# Designing an antibody against an HPF/RaiA family protein

The target is a ribosome-associated protein of the HPF/RaiA family from an Acidobacteriota bacterium, or possibly one domain of it. The binding site lies mainly on its β-strands and their connecting loops, and extends to a neighbouring helix. The binder is an antibody Fv, numbered sequentially along each chain rather than by an antibody numbering scheme. All structures and binding effects described here are predicted by computation, not measured at the bench.

Target: MARIHFKREFPADPSLRTAVERSLAQLPEEYSVSISVREGTDDWSVQVVGPVSVVAGRIPVNDQQPEAITRCVGQMIRGLHRS

Starting design: VH: QVQLVQSGAEVKKPGSSVKVSCKASGGSLNDFGIGWVRQAPGQGLEWVGSVLALFDITNYARKFQGRVTITADKSSNIAYMELTSLRFEDTAVYYCARDRVRRVNPNMVIPPAAFDVWGQGTTVTVSS VL: QSALTQPPSASGSPGQSVTISCTGTYNDIEGYNYVSWYQQHAGKVPKLMIFEVSKRASGVPDRFSGSKSGNTASLTVSGLQAEDEADYYCSSLDTTLQEFVFGGGTKLTVL

The predicted pose of the binder on its target:
Amino acid sequence: MARIHFKREFPADPSLRTAVERSLAQLPEEYSVSISVREGTDDWSVQVVGPVSVVAGRIPVNDQQPEAITRCVGQMIRGLHRS
Amino acid sequence: QVQLVQSGAEVKKPGSSVKVSCKASGGSLNDFGIGWVRQAPGQGLEWVGSVLALFDITNYARKFQGRVTITADKSSNIAYMELTSLRFEDTAVYYCARDRVRRVNPNMVIPPAAFDVWGQGTTVTVSS
Amino acid sequence: QSALTQPPSASGSPGQSVTISCTGTYNDIEGYNYVSWYQQHAGKVPKLMIFEVSKRASGVPDRFSGSKSGNTASLTVSGLQAEDEADYYCSSLDTTLQEFVFGGGTKLTVL
């Protein structure tokens, strides 16, 4: 399972953090993910460090449900393979 | 071409703080990351931290966690590094440097994790 | 001490090849491709020479090349010239911590 870093500004709510961890549970261990809240919005900022490169992106508030989180991060990882 | 111009030299007492500025021209802080790298006299390069302003992502070396704050003001195109509780060993030249990104789509960029444009450096001297 | 180990010095005569090593771990060199190399002349700012292990930065002559094998990355300077005398730093990303790290530097002397 990939290492997940919740940045200090990311909510401390344990059930939210557990939901994110479950949504990303199938990511391989060579990936690491850091998540923060973007200043001035409810969007999340995400940085994925993978075997090929780093990719940074955002998860809009409408995509912060478990299935959408998995899809968004999966799309970021697919972008690494095309780079 | 992107250029990075830093604020002038600082002389500080132990226990105080310093805030170094890094103004970008020829490009927007929305389009690249800024890393901060220091070099003590006669010593090697040491990464302090970085900011990717487009997504408000910051990363700090653990050695500096709790003492450093790196910010970016996208409207003025200036990045800042503030270091608090200064010690004699913080005496160094502090560089800002660009981590160029490649945009994949509006919500995703790929930084190459390398610093290709450097500011001129800001000497910070911590002295009693 | 730095997370990446470089020899403190290297030397060669004009026209020769010199290789500078940078040794790390699986999480910064072997399993990943984030190695960069920087040249710094005395009193000057660093200059990016190589990134992503082996890609030359813009304007860098092809006599500078990078590679890796296992946990060790290498910078090779062929056709050594007097202006190559400088300090050389490797860097990578510690992928577990998402932190940049530098090697301790190598002083290259052209004899």
């Amino acid at each position: 399972m990939a290492r997940i870093h919740f940045k200090r500004e990311f909510p401390a709510d344990p059930s939210l953090r557990t939901a994110v961890e479950r949504s990303l549970a199938q990511l391989p261990e060579e990936y690491s993910v850091s998540i923060s809240v973007r200043e001035g919005t409810d969007d999340w900022s995400v940085q994925v460090v993978g075997p090929v490169s780093v990719v940074a992106g955002r998860i809009p508030v409408n995509d912060q449900q478990p299935e959408a989180i998995t899809r968004c991060v999966g799309q970021m990882i697919r972008g690494l393979h095309r780079s | 071409q992107v250029q990075l111009v830093q604020s002038g030299a600082e002389v500080k007492k132990p226990g105080s703080s310093v805030k170094v500025s890094c103004k970008a021209s020829g490009g927007s802080l929305n389009d690249f990351g800024i890393g901060w790298v220091r070099q003590a006299p006669g010593q090697g390069l040491e990464w302090v931290g970085s900011v990717l302003a487009l997504f408000d992502i910051t990363n700090y070396a653990r050695k500096f966690q709790g003492r450093v704050t790196i910010t970016a003001d996208k409207s003025s195109n200036i990045a800042y590094m503030e270091l608090t509780s200064l010690r004699f060993e913080d005496t160094a030249v502090y560089y800002c440097a660009r981590d160029r990104v490649r945009r994949v789509n509006p919500n995703m960029v790929i930084p190459p994790a390398a610093f290709d444009v450097w500011g001129q450096g800001t000497t910070v001297t911590v002295s009693s | 001490q730095s997370a990446l180990t470089q020899p403190p010095s290297a030397s060669g005569s004009p026209g020769q090849s010199v290789t500078i090593s940078c040794t790390g771990t699986y999480n910064d060199i072997e399993g990943y491709n984030y190695v960069s190399w920087y040249q710094q002349h005395a009193g000057k700012v660093p200059k990016l020479m190589i990134f992503e292990v082996s890609k030359r930065a813009s304007g860098v002559p092809d006599r500078f090349s990078g590679s890796k094998s296992g946990n060790t990355a290498s910078l090779t300077v062929s056709g050594l010239q007097a202006e190559d005398e400088a300090d050389y730093y490797c860097s990578s990303l510690d992928t577990t911590l998402q932190e940049f790290v530098f090697g301790g530097g190598t002083k290259l002397t052209v004899l």

Initially, heavy-chain CDR-H2 lies against target K7, R38, S45, Q47 and A56 to R58, while CDR-H3 runs along target V54 to R58. Light-chain CDR-L1 covers the target loop around P51, and CDR-L3 reaches target H5, S32, S34, Q47 and V49. Each trial is compared with the baseline, the best design so far, which changes only when a trial improves on it.

## Trial 1: light-chain E30D

Light-chain E30, in CDR-L1, makes no lasting contact with the target. Shortening it to aspartate, with the same charge, gives a design that is expected to be a stronger binder, and E30D enters the baseline.

The aspartate makes no lasting contact either, although heavy-chain I110 now rests against target L80. The benefit may be indirect, but the contacts do not establish a cause.

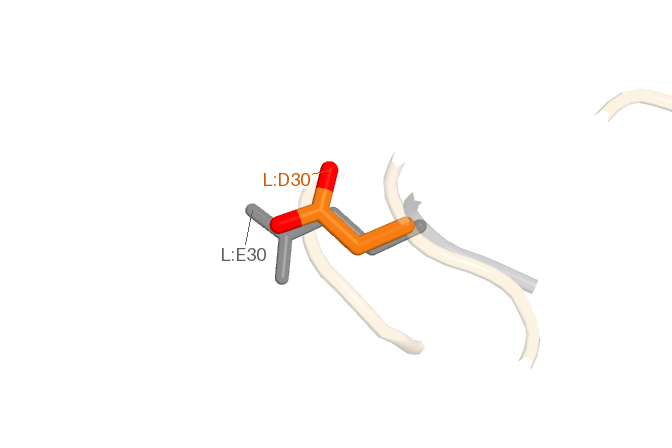
Light-chain E30D, with the old side chain gray and the new one orange; target residues, blue in these close-ups, are too distant to appear here. Here and below, any dashes link polar atoms that lie close in one sampled model; the description keeps to bonds found in a majority of the models.

## Trial 2: heavy-chain M108G

Heavy-chain M108, in CDR-H3, lies against target V55 on a strand and M76 and G79 on the helix. With glycine here, the design is expected to be a much weaker binder.

No reliable binding arrangement emerges. Glycine removes the side chain that covers this hydrophobic patch and makes the backbone more flexible, and both changes probably hurt.

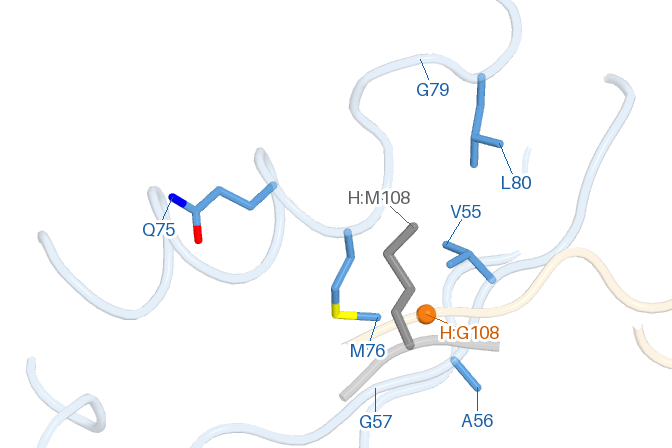
Heavy-chain M108G beside target V55, M76, G79 and L80.

## Trial 3: heavy-chain L52F

Heavy-chain L52, in CDR-H2, only grazes target A56. The larger phenylalanine is expected to make the antibody a weaker binder.

The ring finds no steady partner on the target, and light-chain Y32 loses its packing against target G50. The extra bulk may disturb how the loops sit while adding no useful contact.

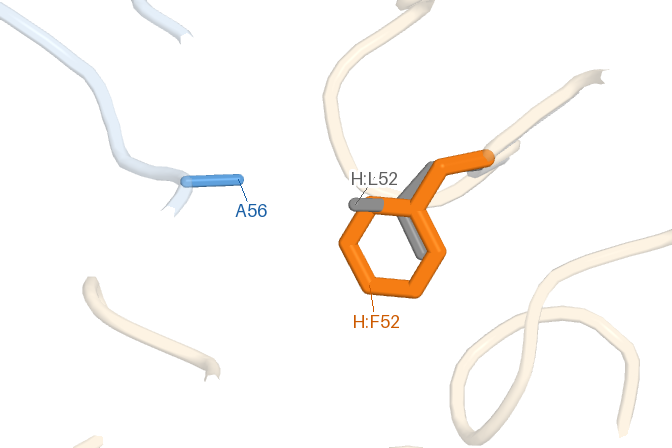
Heavy-chain L52F near target A56.

## Trial 4: heavy-chain I57V

Heavy-chain I57, in CDR-H2, rests on target strand residues S45 and Q47. Valine keeps the branched shape but is one carbon shorter. A much weaker binder is expected.

The complex can no longer be modelled with confidence. That so small a mutation matters suggests a close fit, in which the full length of isoleucine is needed to reach the sheet.

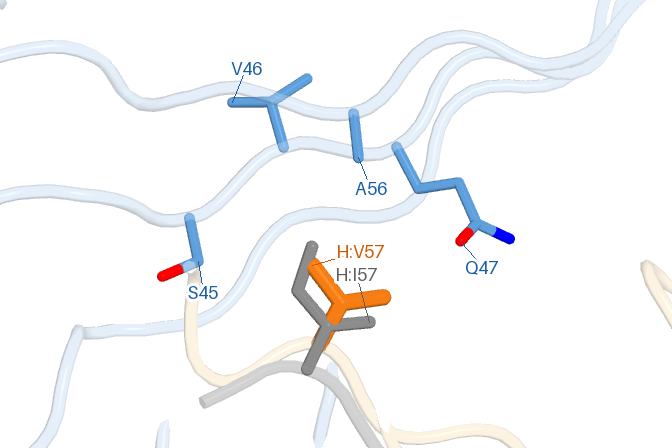
Heavy-chain I57V beside target S45, V46, Q47 and A56.

## Trial 5: light-chain Y32D

Light-chain Y32, in CDR-L1, covers target G50 and P51 and hydrogen-bonds to the backbone of target E30. The aspartate variant is expected to be a weaker binder.

Aspartate holds none of these contacts. Nearby light-chain Y34 also loses its packing against target V49 and its hydrogen bonds to the backbone of G50 and S53, although heavy-chain N59 gains a bond to target Q47. The aromatic ring appears to help seat the whole of CDR-L1, which a short, charged side chain cannot do.

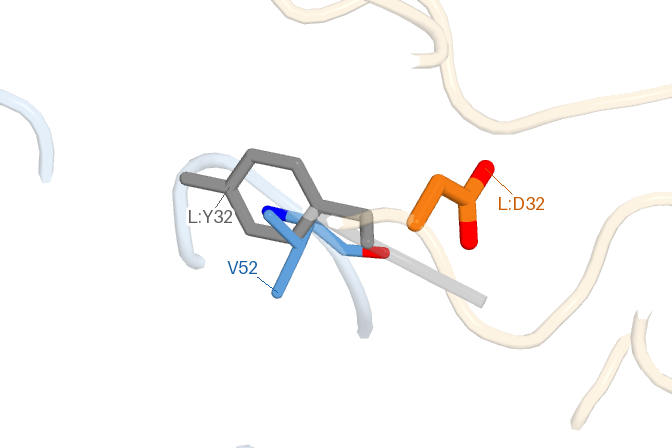
Light-chain Y32D near target V52, with the old binder superimposed on the new pose.

## Trial 6: heavy-chain F55E/T58E/N107S and light-chain Y34L

Heavy-chain F55 lies across target A56, G57 and R58, and its backbone bonds to target S45. Heavy-chain T58 brushes target K7, and heavy-chain N107 hydrogen-bonds to target R58. Light-chain Y34 contacts target V49, S53 and V54 and bonds to the backbone of G50 and S53. Together, the mutations are expected to give a much weaker binder.

No dependable pose is found. Removing aromatic rings from both chains is a plausible cause, but the individual effects cannot be separated.

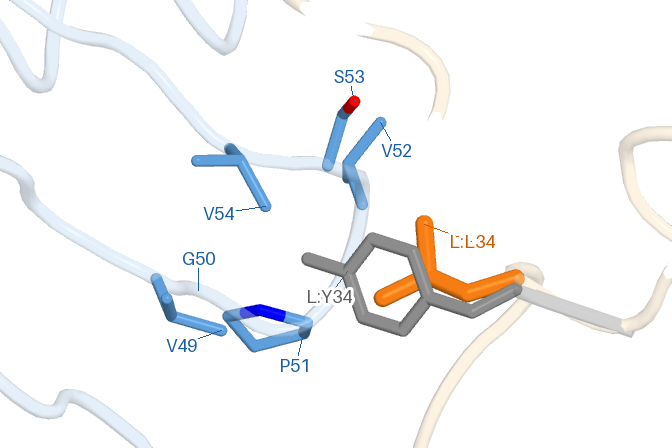
Light-chain Y34L beside target V49 to V54.

## Trial 7: heavy-chain F55I

This trial changes only heavy-chain F55, the CDR-H2 ring over target A56, G57 and R58. Isoleucine is also hydrophobic, yet the design is expected to be a weaker binder.

The backbone bond to target S45 and the contact with A56 survive, and heavy-chain I57 picks up target V46, but the packing against G57 and R58 disappears. Glycine leaves the strand backbone exposed, and a flat ring probably covers it better than a branched side chain does.

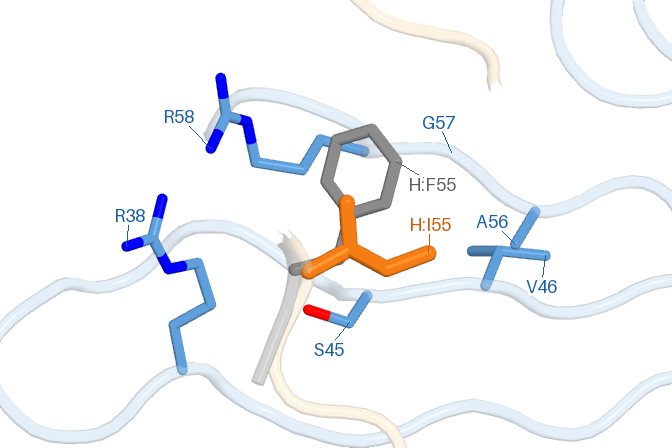
Heavy-chain F55I with target S45, A56, G57 and R58.

## Trial 8: heavy-chain L52F/N107F/P111R and light-chain Y32W

On the heavy chain, L52 lightly touches target A56, N107 bonds to target R58, and P111 sits against target V54. Light-chain Y32 covers target G50 and P51 and bonds to the backbone of target E30. Enlarging all four yields what is expected to be a much weaker binder.

The placement of the antibody becomes uncertain. L52F is already unfavorable alone, and the other mutations may add crowding or put charge against a hydrophobic surface.

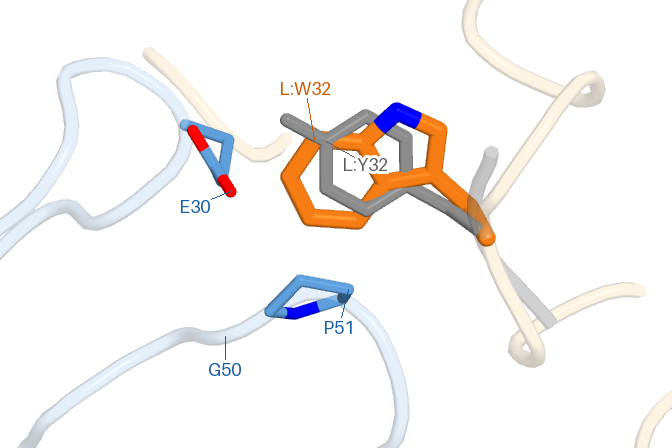
Light-chain Y32W beside target E30, G50 and P51.

## Trial 9: heavy-chain L52Y and light-chain Y32N/L93W/Q98T

Heavy-chain L52 again starts at the edge of target A56, and light-chain Y32 over target G50 and P51. In CDR-L3, light-chain L93 and Q98 both contact target V49, and Q98 hydrogen-bonds to target S32, S34 and Q47. This combination is expected to be a much weaker binder.

There is no trustworthy structure to inspect. Threonine is probably too short to maintain the glutamine's bonds, but losing the Y32 ring or adding bulk at the other positions could matter as much.

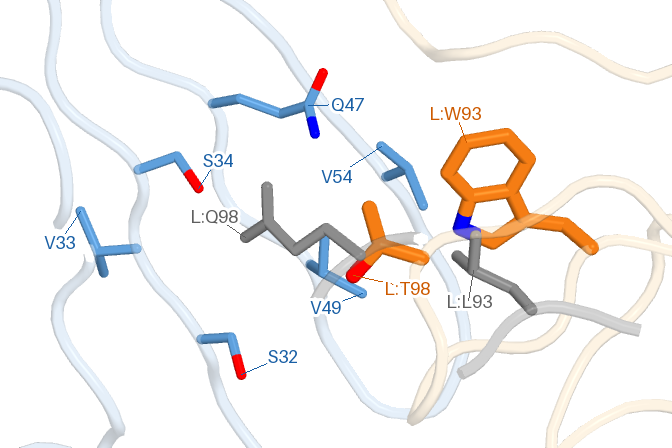
Light-chain Q98T and L93W with target S32, S34, Q47, V49 and V54.

## Trial 10: heavy-chain I57Y/I110V and light-chain Y34W/T96S

Heavy-chain I57 contacts target S45 and Q47, and heavy-chain I110 contacts target L80. Light-chain Y34 lies along target V49 to V54, while light-chain T96 touches target R3 and bonds through its backbone to H5. Although the mutations look fairly mild, the expectation is a much weaker binder.

The modelling settles on no convincing complex. Heavy-chain position 57 has already proved sensitive, and tryptophan lacks the hydroxyl of light-chain Y34, but neither mutation is tested alone.

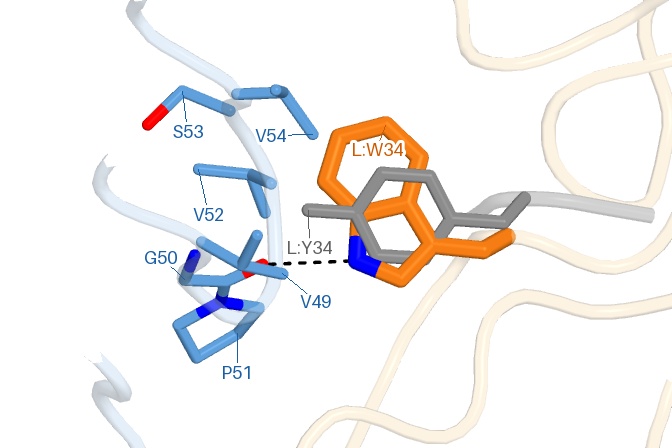
Light-chain Y34W beside target V49 to V54.

## Trial 11: heavy-chain N107E/P111A/P112S and light-chain L93I

In CDR-H3, heavy-chain N107 hydrogen-bonds to target R58, P111 rests on target V54, and P112 has no steady contact. Light-chain L93 lies against target V49. The mutated design is expected to be a stronger binder, and all four mutations join the baseline.

Heavy-chain E107 forms a salt bridge and a backbone-to-backbone hydrogen bond with target R58. Heavy-chain A111 keeps the contact with target V54 and adds a backbone bond to it, plausibly because alanine has the amide hydrogen that proline lacks. Heavy-chain S112 stays clear of the target, light-chain I93 only skims target V49 and V54, and heavy-chain N59 gains a bond to target Q47. Charge complementarity and better strand pairing are likely explanations, though the credit belongs to the set.

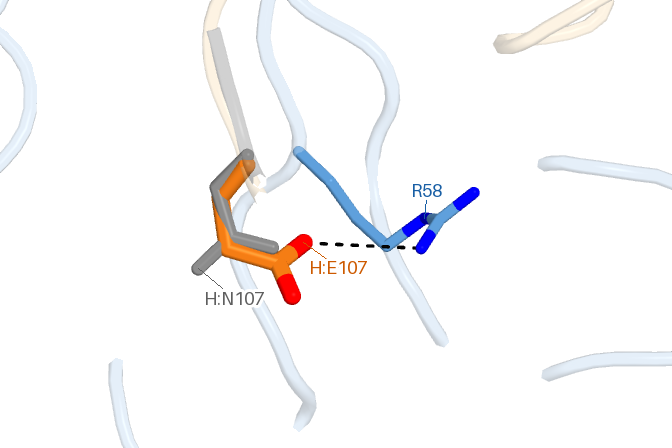
Heavy-chain N107E beside target R58.

## Trial 12: heavy-chain R102K

Heavy-chain R102, in CDR-H3, has no persistent target contact. With lysine, the design is expected to be about as strong a binder as the baseline, so the mutation is not kept.

Lysine just reaches target S83, and light-chain T96 loses its contact with target R3. Exchanging one positive side chain for another at the periphery seems to matter little.

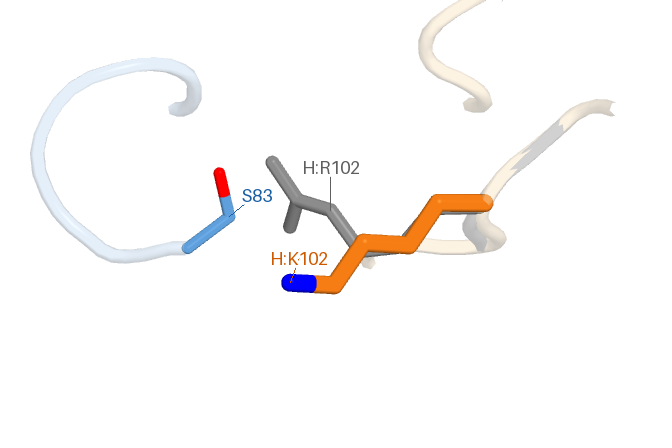
Heavy-chain R102K near target S83.

## Trial 13: heavy-chain I57W

Heavy-chain I57, lying against target S45 and Q47, now becomes tryptophan. The result is expected to be a much weaker binder.

The ring spreads over target K7, S34, S36, S45, V46 and Q47 and hydrogen-bonds to Q47, while heavy-chain E107 gains packing against target R58. However, heavy-chain N59 loses its bond to target Q47, and light-chain Q98 loses its bond to that residue's backbone. Tryptophan may be crowding its neighbours, so broader contact need not mean a better fit. Taken with I57V, this suggests a narrow size preference.

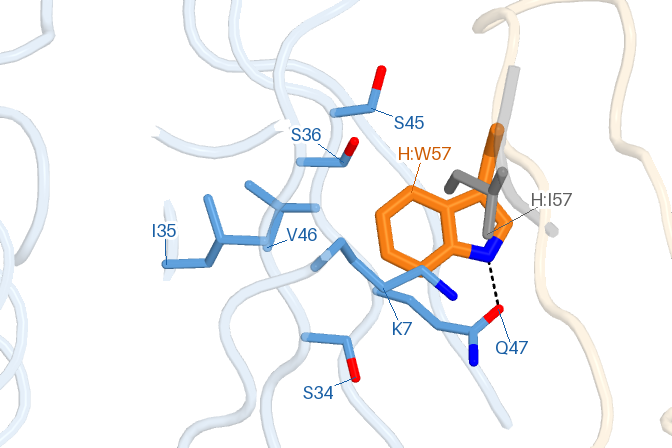
Heavy-chain I57W with target K7, S34, S36, S45, V46 and Q47.

## Trial 14: heavy-chain L54M/N59K and light-chain I93Y/Q98N

Heavy-chain L54 grazes target R38, and heavy-chain N59 bonds to target K7 and Q47. Light-chain I93 skims target V49 and V54, while light-chain Q98 bonds to target S32, S34 and Q47 and touches V49. These mutations are expected to leave a much weaker binder.

No clear binding mode remains. The new lysine could repel target K7, and asparagine may not span the distance that glutamine does, but both explanations are untested individually.

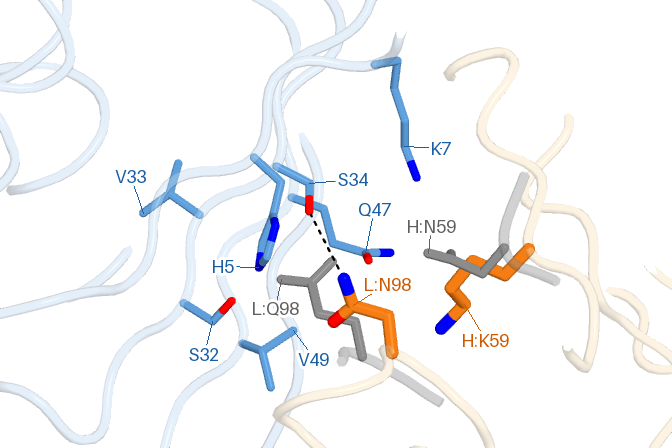
Light-chain Q98N and heavy-chain N59K with target K7, S32, S34, Q47 and V49.

## Trial 15: heavy-chain L54D/T58Q/E107Q and light-chain G31A

Heavy-chain L54 sits at the fringe of target R38, the backbone of heavy-chain T58 bonds to target K7, and heavy-chain E107 forms a salt bridge with target R58. Light-chain G31 brushes target P51. Relative to the baseline, this design is expected to be a weaker binder.

Heavy-chain Q58 and light-chain A31 keep the old contacts. Heavy-chain Q107 still hydrogen-bonds to target R58, but the salt bridge passes to heavy-chain D54. Meanwhile, heavy-chain D56 loses its salt bridge with target R38, and heavy-chain R103 comes near the like-charged R58. Light-chain Q98 also loses its bond to the backbone of target Q47. The rearranged charges may explain the decline, though no single mutation can be blamed.

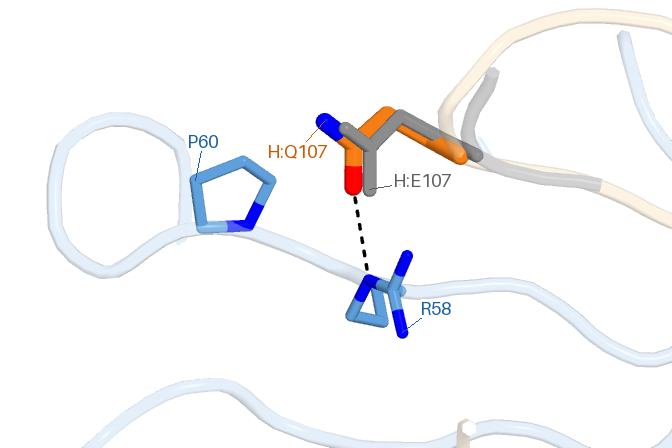
Heavy-chain E107Q with target R58 and P60.

## Trial 16: light-chain T95P

Light-chain T95, in CDR-L3, touches target V49 and hydrogen-bonds through its backbone to target S32. Proline here is expected to produce a stronger binder, and T95P is carried forward.

The backbone bond persists, while the packing against target V49 is lost. Since the position gains no contact, the benefit may come from proline holding the loop in a shape suited to binding.

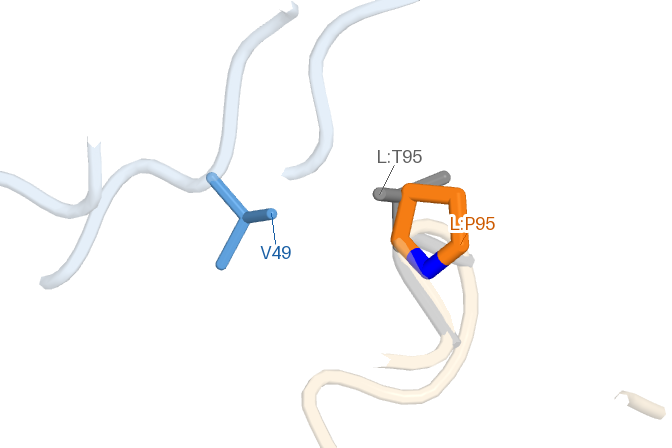
Light-chain T95P near target V49.

## Trial 17: heavy-chain M108F

Heavy-chain M108 lies between target V55 and M76. When phenylalanine takes its place, the antibody is expected to be a weaker binder.

The ring retains both contacts and adds target Q75 and G79, so lost contacts do not explain the result. Together with M108G, it suggests that this patch needs filling, but suits a flexible side chain better than a rigid ring.

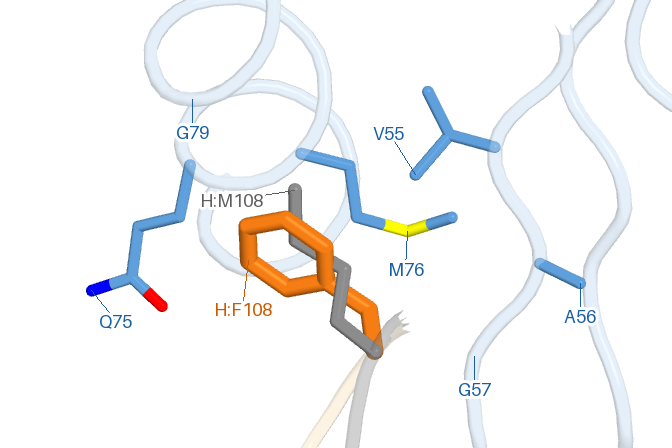
Heavy-chain M108F with target V55, Q75, M76 and G79.

## The final design and what the target wants

The best design is the baseline from trial 16, carrying heavy-chain N107E/P111A/P112S and light-chain E30D/L93I/T95P. It is expected to be a much stronger binder than the starting design, although its predicted interface is only moderately confident.

Final design: VH: QVQLVQSGAEVKKPGSSVKVSCKASGGSLNDFGIGWVRQAPGQGLEWVGSVLALFDITNYARKFQGRVTITADKSSNIAYMELTSLRFEDTAVYYCARDRVRRVNPEMVIASAAFDVWGQGTTVTVSS VL: QSALTQPPSASGSPGQSVTISCTGTYNDIDGYNYVSWYQQHAGKVPKLMIFEVSKRASGVPDRFSGSKSGNTASLTVSGLQAEDEADYYCSSIDPTLQEFVFGGGTKLTVL

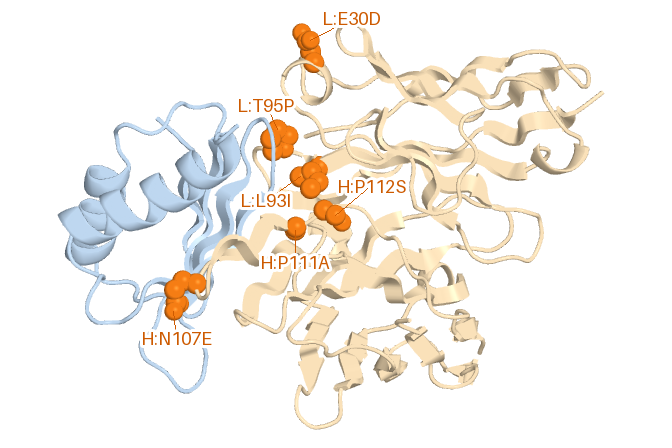
The final complex, with the target pale blue, the binder pale orange and the side chains that differ from the start shown as orange spheres.

The predictions favor a CDR-H3 that pairs with the target strand, through backbone bonds from heavy-chain E107, V109 and A111 to target R58, A56 and V54. A negative charge at heavy-chain 107 and a non-proline residue at 111 suit this arrangement, although they improve the design only as part of a group. Heavy-chain D56 supplies another negative charge opposite target R38.

The hydrophobic contacts appear to depend on shape. The predictions favor phenylalanine at heavy-chain 55 over target A56 to R58, isoleucine at heavy-chain 57 against target S45 and Q47, and methionine at heavy-chain 108 between target V55 and M76. On the light chain, they favor tyrosine at 32 over the target P51 loop, along with aspartate at 30 and proline at 95, which probably act indirectly. Light-chain Y34 and Q98 are well connected to the target and seem worth preserving, though they are changed only in combinations.

The changes to avoid, on these predictions, are removing the rings at heavy-chain 55 or light-chain 32, adding bulk at heavy-chain 52, and making heavy-chain 57 or 108 either smaller or aromatic, even when the larger side chain touches more of the target.